Student: The target is a tail terminator, with this sequence: MSARHFIYGSMVEDSELLELVGELNPRIFAKKTMTSSKEIHPFIVYKLGNETLEVANEEWEASRQFFQIWVHDYHDSDTGDYETIDKVIERLRKIFYLKNSKEEGVWITNWVETSQDLNDDTLNTLFKYVRFQLIRRAQ
The starting binder is a nanobody: QVQLQESGGGLVQPGGSLRLSCAASGSISDYNLVGWYRQAPGKQREPVAISTRGGRTNYAEPVKGRFTISRDNAQNKVYLQMNSLKPEDTAVYYCWLRSPGDEGESWGQGTQVTVSS
Numbering runs sequentially along each chain. Where is the site?

Tutor: It spans the target's helical residues R4, H5, Y8, V12 and E13 and the loop around E23 to P26. Structures and outcomes here all come from computation, not experiment. Edited residues are always the binder's, and the residues they touch are the target's. The baseline is the best design so far.

Student: The first mutant has I50->V, R56->W and S99->A. In CDR2, I50 rests on L24 and R56 grazes E13 and S15, while S99 in CDR3 grazes Y8. Is it better or worse?

Tutor: Worse; predicted binding drops. V50 keeps L24 and W56 lies against S15 and L18, but binder N58 loses its hydrogen bond to the E23 backbone. That loss may outweigh the added packing.

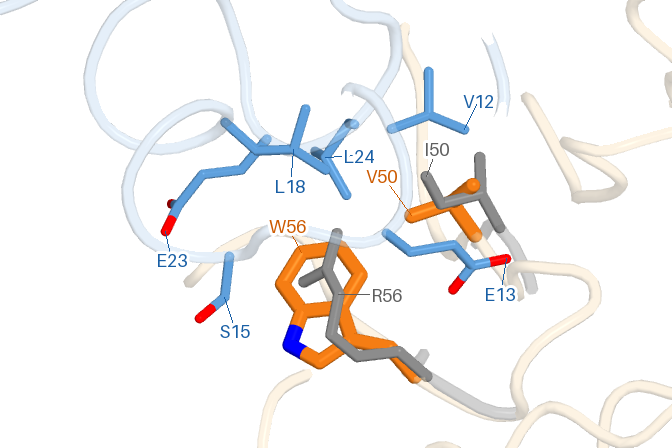
R56->W and I50->V near target S15, L18 and L24, with old side chains gray, new ones orange and target residues blue. Only one of the repeated predictions is pictured each time, with dashes for its possible hydrogen bonds; some don't hold up in repeat predictions, and the text doesn't count them.

Student: Take I50->T and R56->T, with D102->E at a CDR3 position lacking steady contact. Is the binder less sticky?

Tutor: No, it is predicted to be about equally sticky. T50 hydrogen-bonds to the L24 backbone, T56 bonds to E13, and E102 brushes A30. Binder L33 loses V12, so gains and losses may cancel.

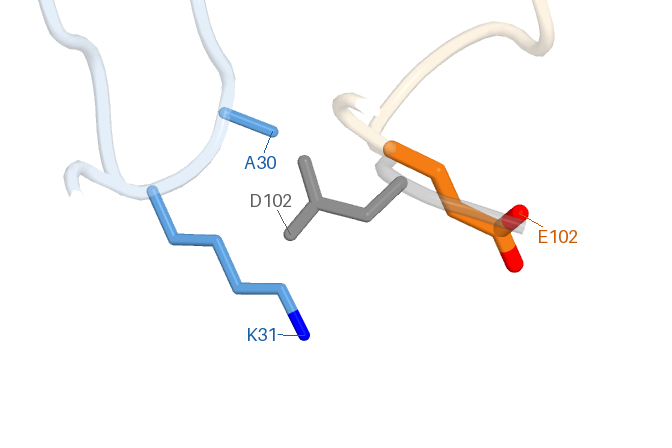
D102->E near target A30 and K31.

Student: L33 in CDR1 sits against V12 and P26. Is L33->N with I50->E and R56->Y deleterious?

Tutor: Yes, severely so in the prediction, and no reliable pose emerges. Putting polar and charged groups against the nonpolar V12, P26 and L24 is a plausible cause.

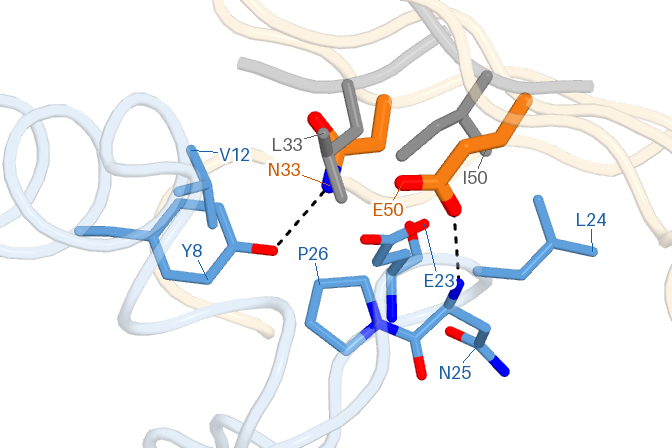
L33->N and I50->E near target V12, L24 and P26.

Student: In CDR2, R53 and G54 bond to E13 through backbone, and R53 forms a salt bridge with target E103. R98 in CDR3 bonds to Y8, N25 and the P26 and I28 backbone. How do R53->N, G54->Y and R98->N fare?

Tutor: Predicted binding is about the same. N98 has no steady contact and the salt bridge goes, but the E13 backbone bonds survive. The pose shifts, with binder N32 bonding to H5 and D102 to S2, which may compensate.

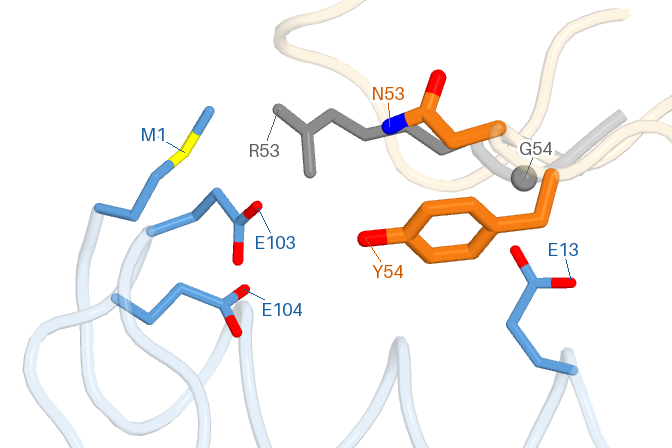
R53->N and G54->Y near target E13 and E103.

Student: P100 in CDR3 nestles against R4, H5 and Y8. Do L33->K, R98->L and P100->K make the binder less sticky?

Tutor: Yes, far less by prediction, with no trustworthy placement. The lysines may put charge where nonpolar packing is preferred.

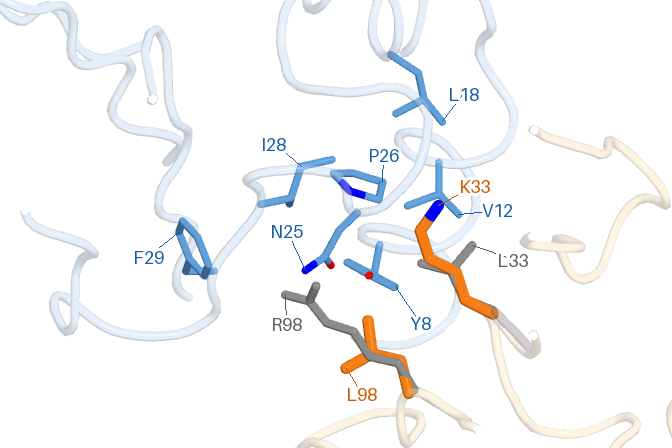
L33->K and R98->L, overlaid on the earlier pose, near target Y8, V12 and P26.

Student: N58 in CDR2 touches E23 and bonds to its backbone. Is N58->D with R56->E and P100->Q deleterious?

Tutor: Yes, strongly, in the model, which finds no convincing pose. The new acids could be repelled by E13 and E23, though losing the proline may matter too.

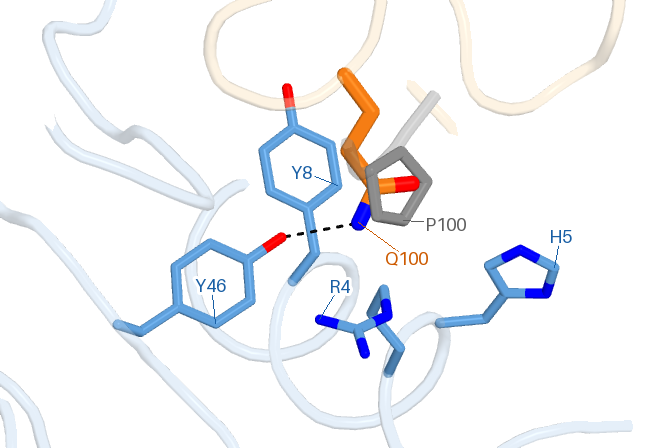
P100->Q near target R4, H5 and Y8.

Student: T52 in CDR2 lies against E13 and bonds to it. Is T52->E with G54->P and P100->I better or worse?

Tutor: Much worse in the prediction, with no dependable pose. E52 would face another acid, and proline at 54 lacks the backbone NH that could bond to E13.

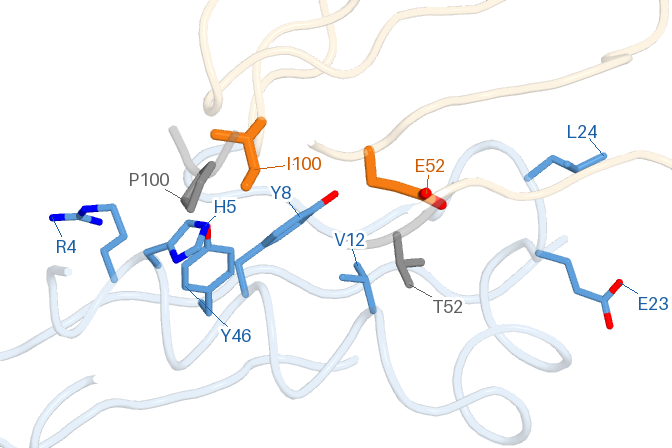
P100->I and T52->E near target H5, Y8, V12 and E23.

Student: G101 in CDR3 only brushes A30 and Y46. Does G101->E alone reduce stickiness?

Tutor: No, the binder is predicted to become stickier, and this is the new baseline. E101 hydrogen-bonds to S2. The gain belongs to this edit, perhaps because an acid suits the surroundings of R4 and H5, though that bond need not be the cause.

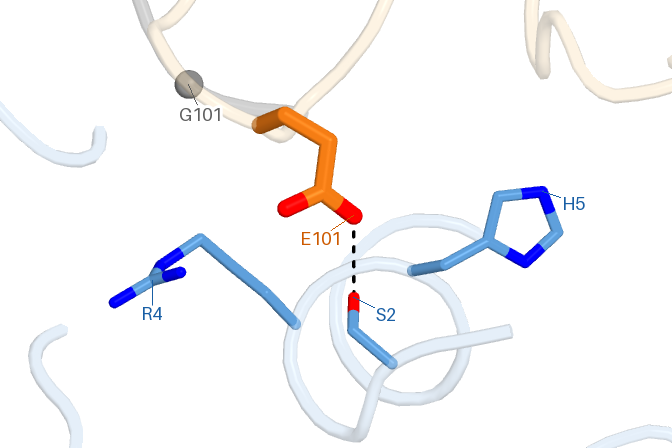
G101->E near target S2, R4 and H5, with the old binder overlaid on the new pose.

Student: Is G54->A deleterious, given that glycine's backbone bond to E13?

Tutor: No, it is predicted to be neutral. The bond persists, and the methyl group apparently fits without contributing.

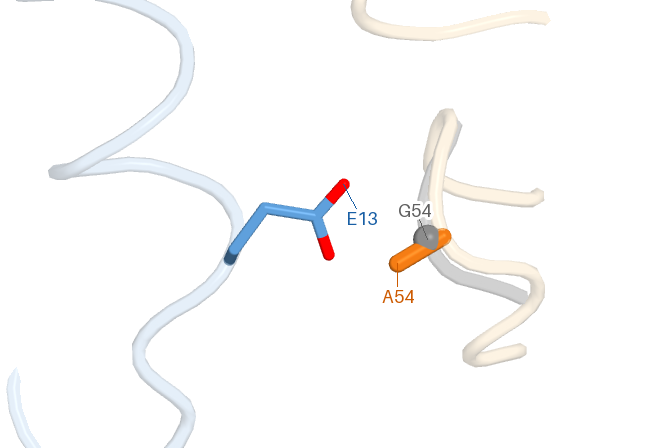
G54->A beside target E13.

Student: R53 now also leans on H5, P100 touches H5 and Y8, and the binder's own E103 in CDR3 has no steady partner. How do R53->Y, P100->F and E103->Y compare?

Tutor: Predicted binding drops sharply. F100 covers R4, H5 and Y8, and Y103 reaches F29, A30 and Y46. Y53 finds G9 and E104 but gives up E13 and the salt bridge, while binder D30 loses M1 and H5. The extra aromatic contact seemingly cannot replace those polar links.

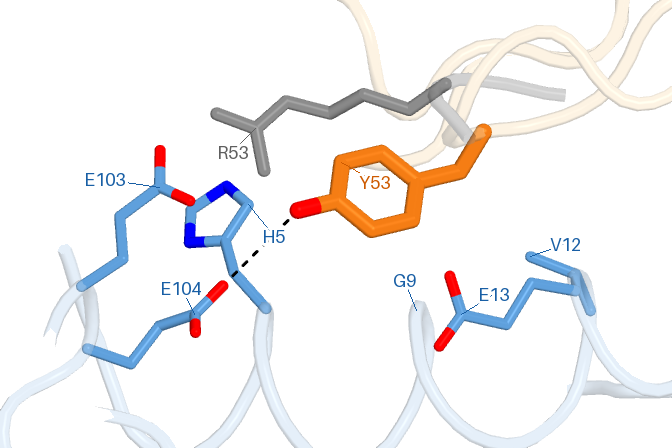
R53->Y near target G9, E13, E103 and E104.

Student: Framework-adjacent W96, at the base of CDR3, skims N25. Is the binder less sticky with W96->Y, T52->I and N58->S, the last two at the E13 and E23 contacts?

Tutor: Yes, much less, as modelled. Y96 bonds to the L24 backbone and S58 to E23, but I52 cannot bond to E13, and binder L33 loses V12. The missing hydroxyl at 52 is one suspect.

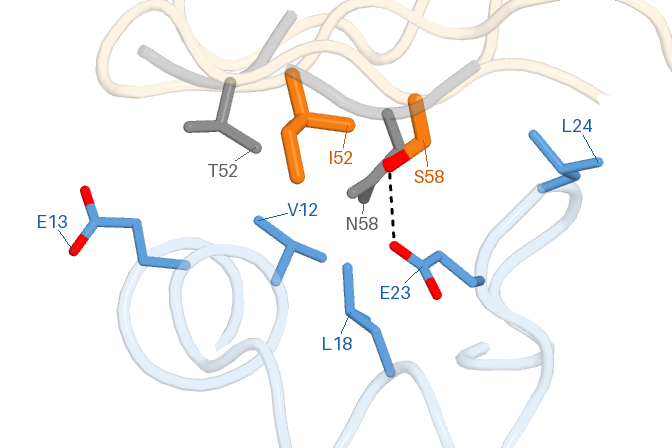
N58->S and T52->I near target E13, E23 and L24.

Student: Are L33->S, R53->K and E101->L deleterious, at the contacts with V12, target E103 and S2 respectively?

Tutor: Yes, the predicted loss is large, and the pose is unresolved. Lysine keeps the charge, but serine offers little nonpolar surface and leucine undoes the helpful glutamate, so several causes are possible.

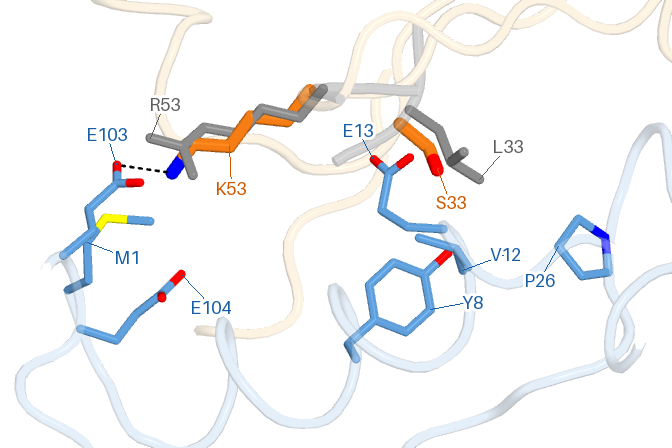
R53->K and L33->S near target V12, P26 and E103.

Student: What about I50->T, T52->Y and R98->W, where the old residues meet L24, E13, and Y8, N25 and I28 respectively?

Tutor: Much worse by prediction, without a credible pose. T50 is tolerated in an earlier mutant, so I suspect crowding by the large rings.

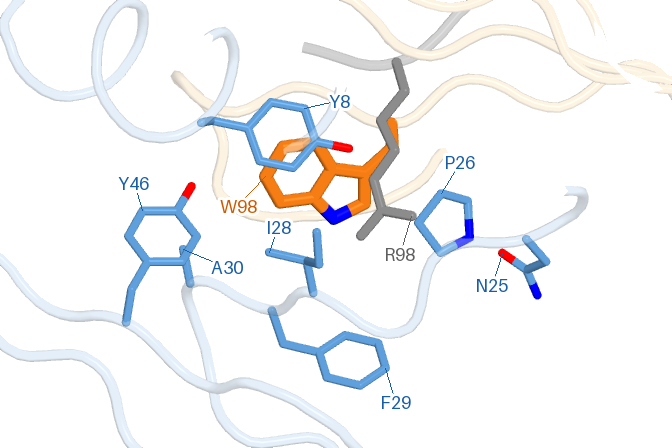
R98->W near target Y8, N25 and I28.

Student: Does E103->R, at that binder position without a steady partner, reduce stickiness?

Tutor: No, predicted stickiness is about equal. R103 finds no partner either. Binder R98 gains packing against Y8 and E101 loses its S2 bond, suggesting that this bond alone does not explain the glutamate's benefit.

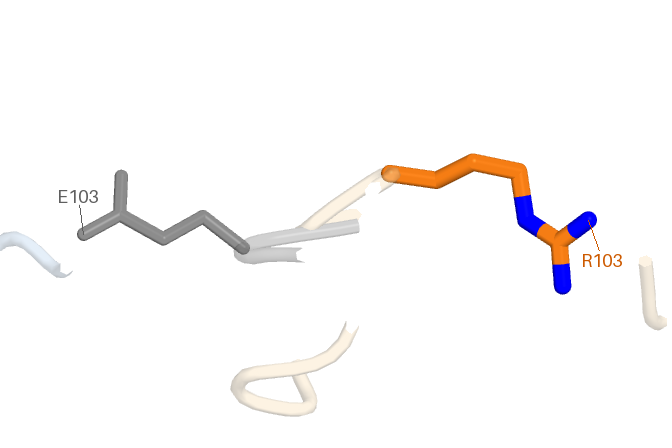
The binder's E103->R, with the old binder overlaid on the new pose and no target residue close enough to draw.

Student: N32 in CDR1 bonds to H5 and touches Y8, G54 has its E13 bond, and S99 has no steady contact. Are N32->H, G54->S and S99->G deleterious?

Tutor: No, they are predicted to be advantageous and become the baseline. H32 bonds to the H5 backbone and extends to G9, while G99 skims Y8. S54 adds a side-chain bond to E13, which alanine cannot offer. That may help, but no edit is isolated.

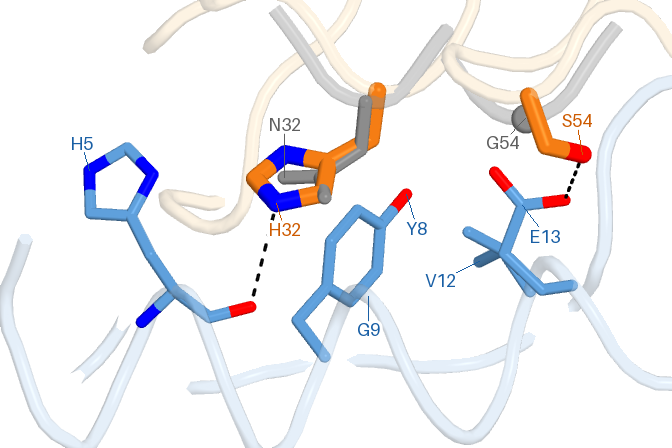
N32->H and G54->S near target H5, Y8, G9 and E13.

Student: Next come H32->N, R56->N and D102->G. H32 lies along H5, Y8 and G9, R56 touches S15, and D102 meets F29 and bonds to the A30 backbone. Better or worse?

Tutor: Better; predicted binding improves, and this becomes the baseline. N56 bonds to both the side chain and backbone of E13. The restored N32 bonds to H5 and reaches V12, and G102 grazes Y8 and I28. Binder D30 regains M1 and H5, though R98 loses its bonds to Y8 and I28. A closer polar fit around E13 may contribute.

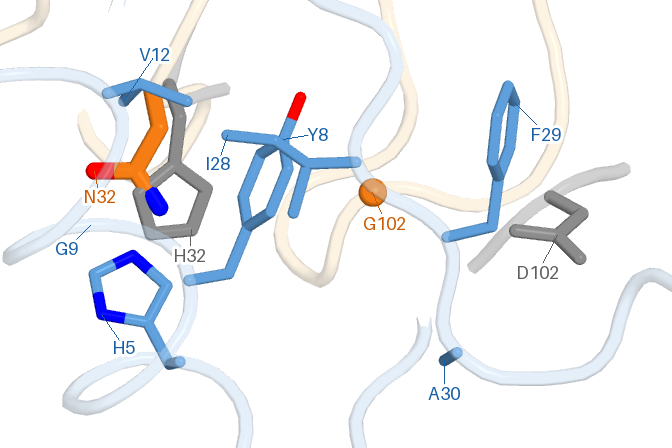
H32->N and D102->G near target H5, Y8, V12 and A30.

Student: L33 still touches V12 and P26, R53 holds H5, E13 and target E103, and Y59 in CDR2 brushes L24. Do L33->F, R53->Y and Y59->I make the binder less sticky?

Tutor: Yes, far less in the prediction. F33 and I59 keep similar contacts, but Y53 loses the salt bridge and E13 bond, and binder D30 and N32 lose their bonds to H5. Since a mutant with N53 is tolerated, tyrosine's bulk may matter more than the lost charge.

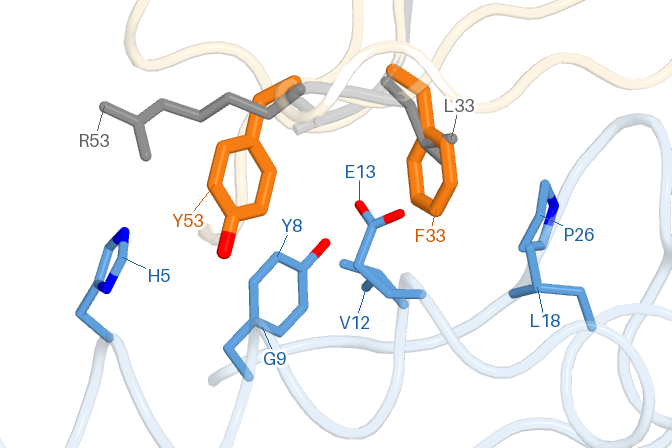
R53->Y and L33->F near target H5, V12, E13 and P26, with the old binder overlaid on the new pose.

Student: Which design is best overall?

Tutor: The one carrying G54->S, R56->N, S99->G, G101->E and D102->G, with position 32 back to asparagine. It has a confidently modelled interface and is predicted to bind far better than the start.
Its sequence is: QVQLQESGGGLVQPGGSLRLSCAASGSISDYNLVGWYRQAPGKQREPVAISTRSGNTNYAEPVKGRFTISRDNAQNKVYLQMNSLKPEDTAVYYCWLRGPEGEGESWGQGTQVTVSS

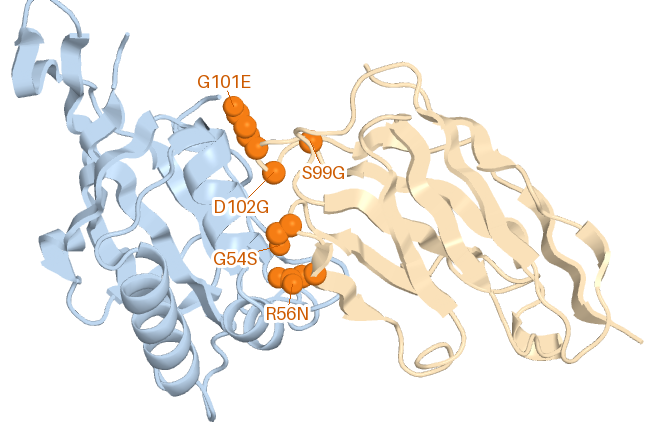
The whole final complex, with the target pale blue, the binder pale orange and side chains that differ from the start as orange spheres.

Student: So what does this target want from a binder?

Tutor: The predictions favor small hydrogen-bonding side chains around target E13, supplied by binder T52, S54 and N56, with R53 reaching target E103. They favor moderate nonpolar side chains, binder L33 and I50, against V12, P26 and L24. Binder D30 and N32 hold H5, Y37 and R98 bond to N25, and N58 holds E23. Glutamate at binder 101, beside S2, R4 and H5, is the one improvement shown in isolation.

They disfavor acids facing E13 and E23, proline at binder 54, tyrosine at 53, and replacing L33, T52 or P100. Those warnings all come from combined edits, so each is less certain than the result for its whole mutant.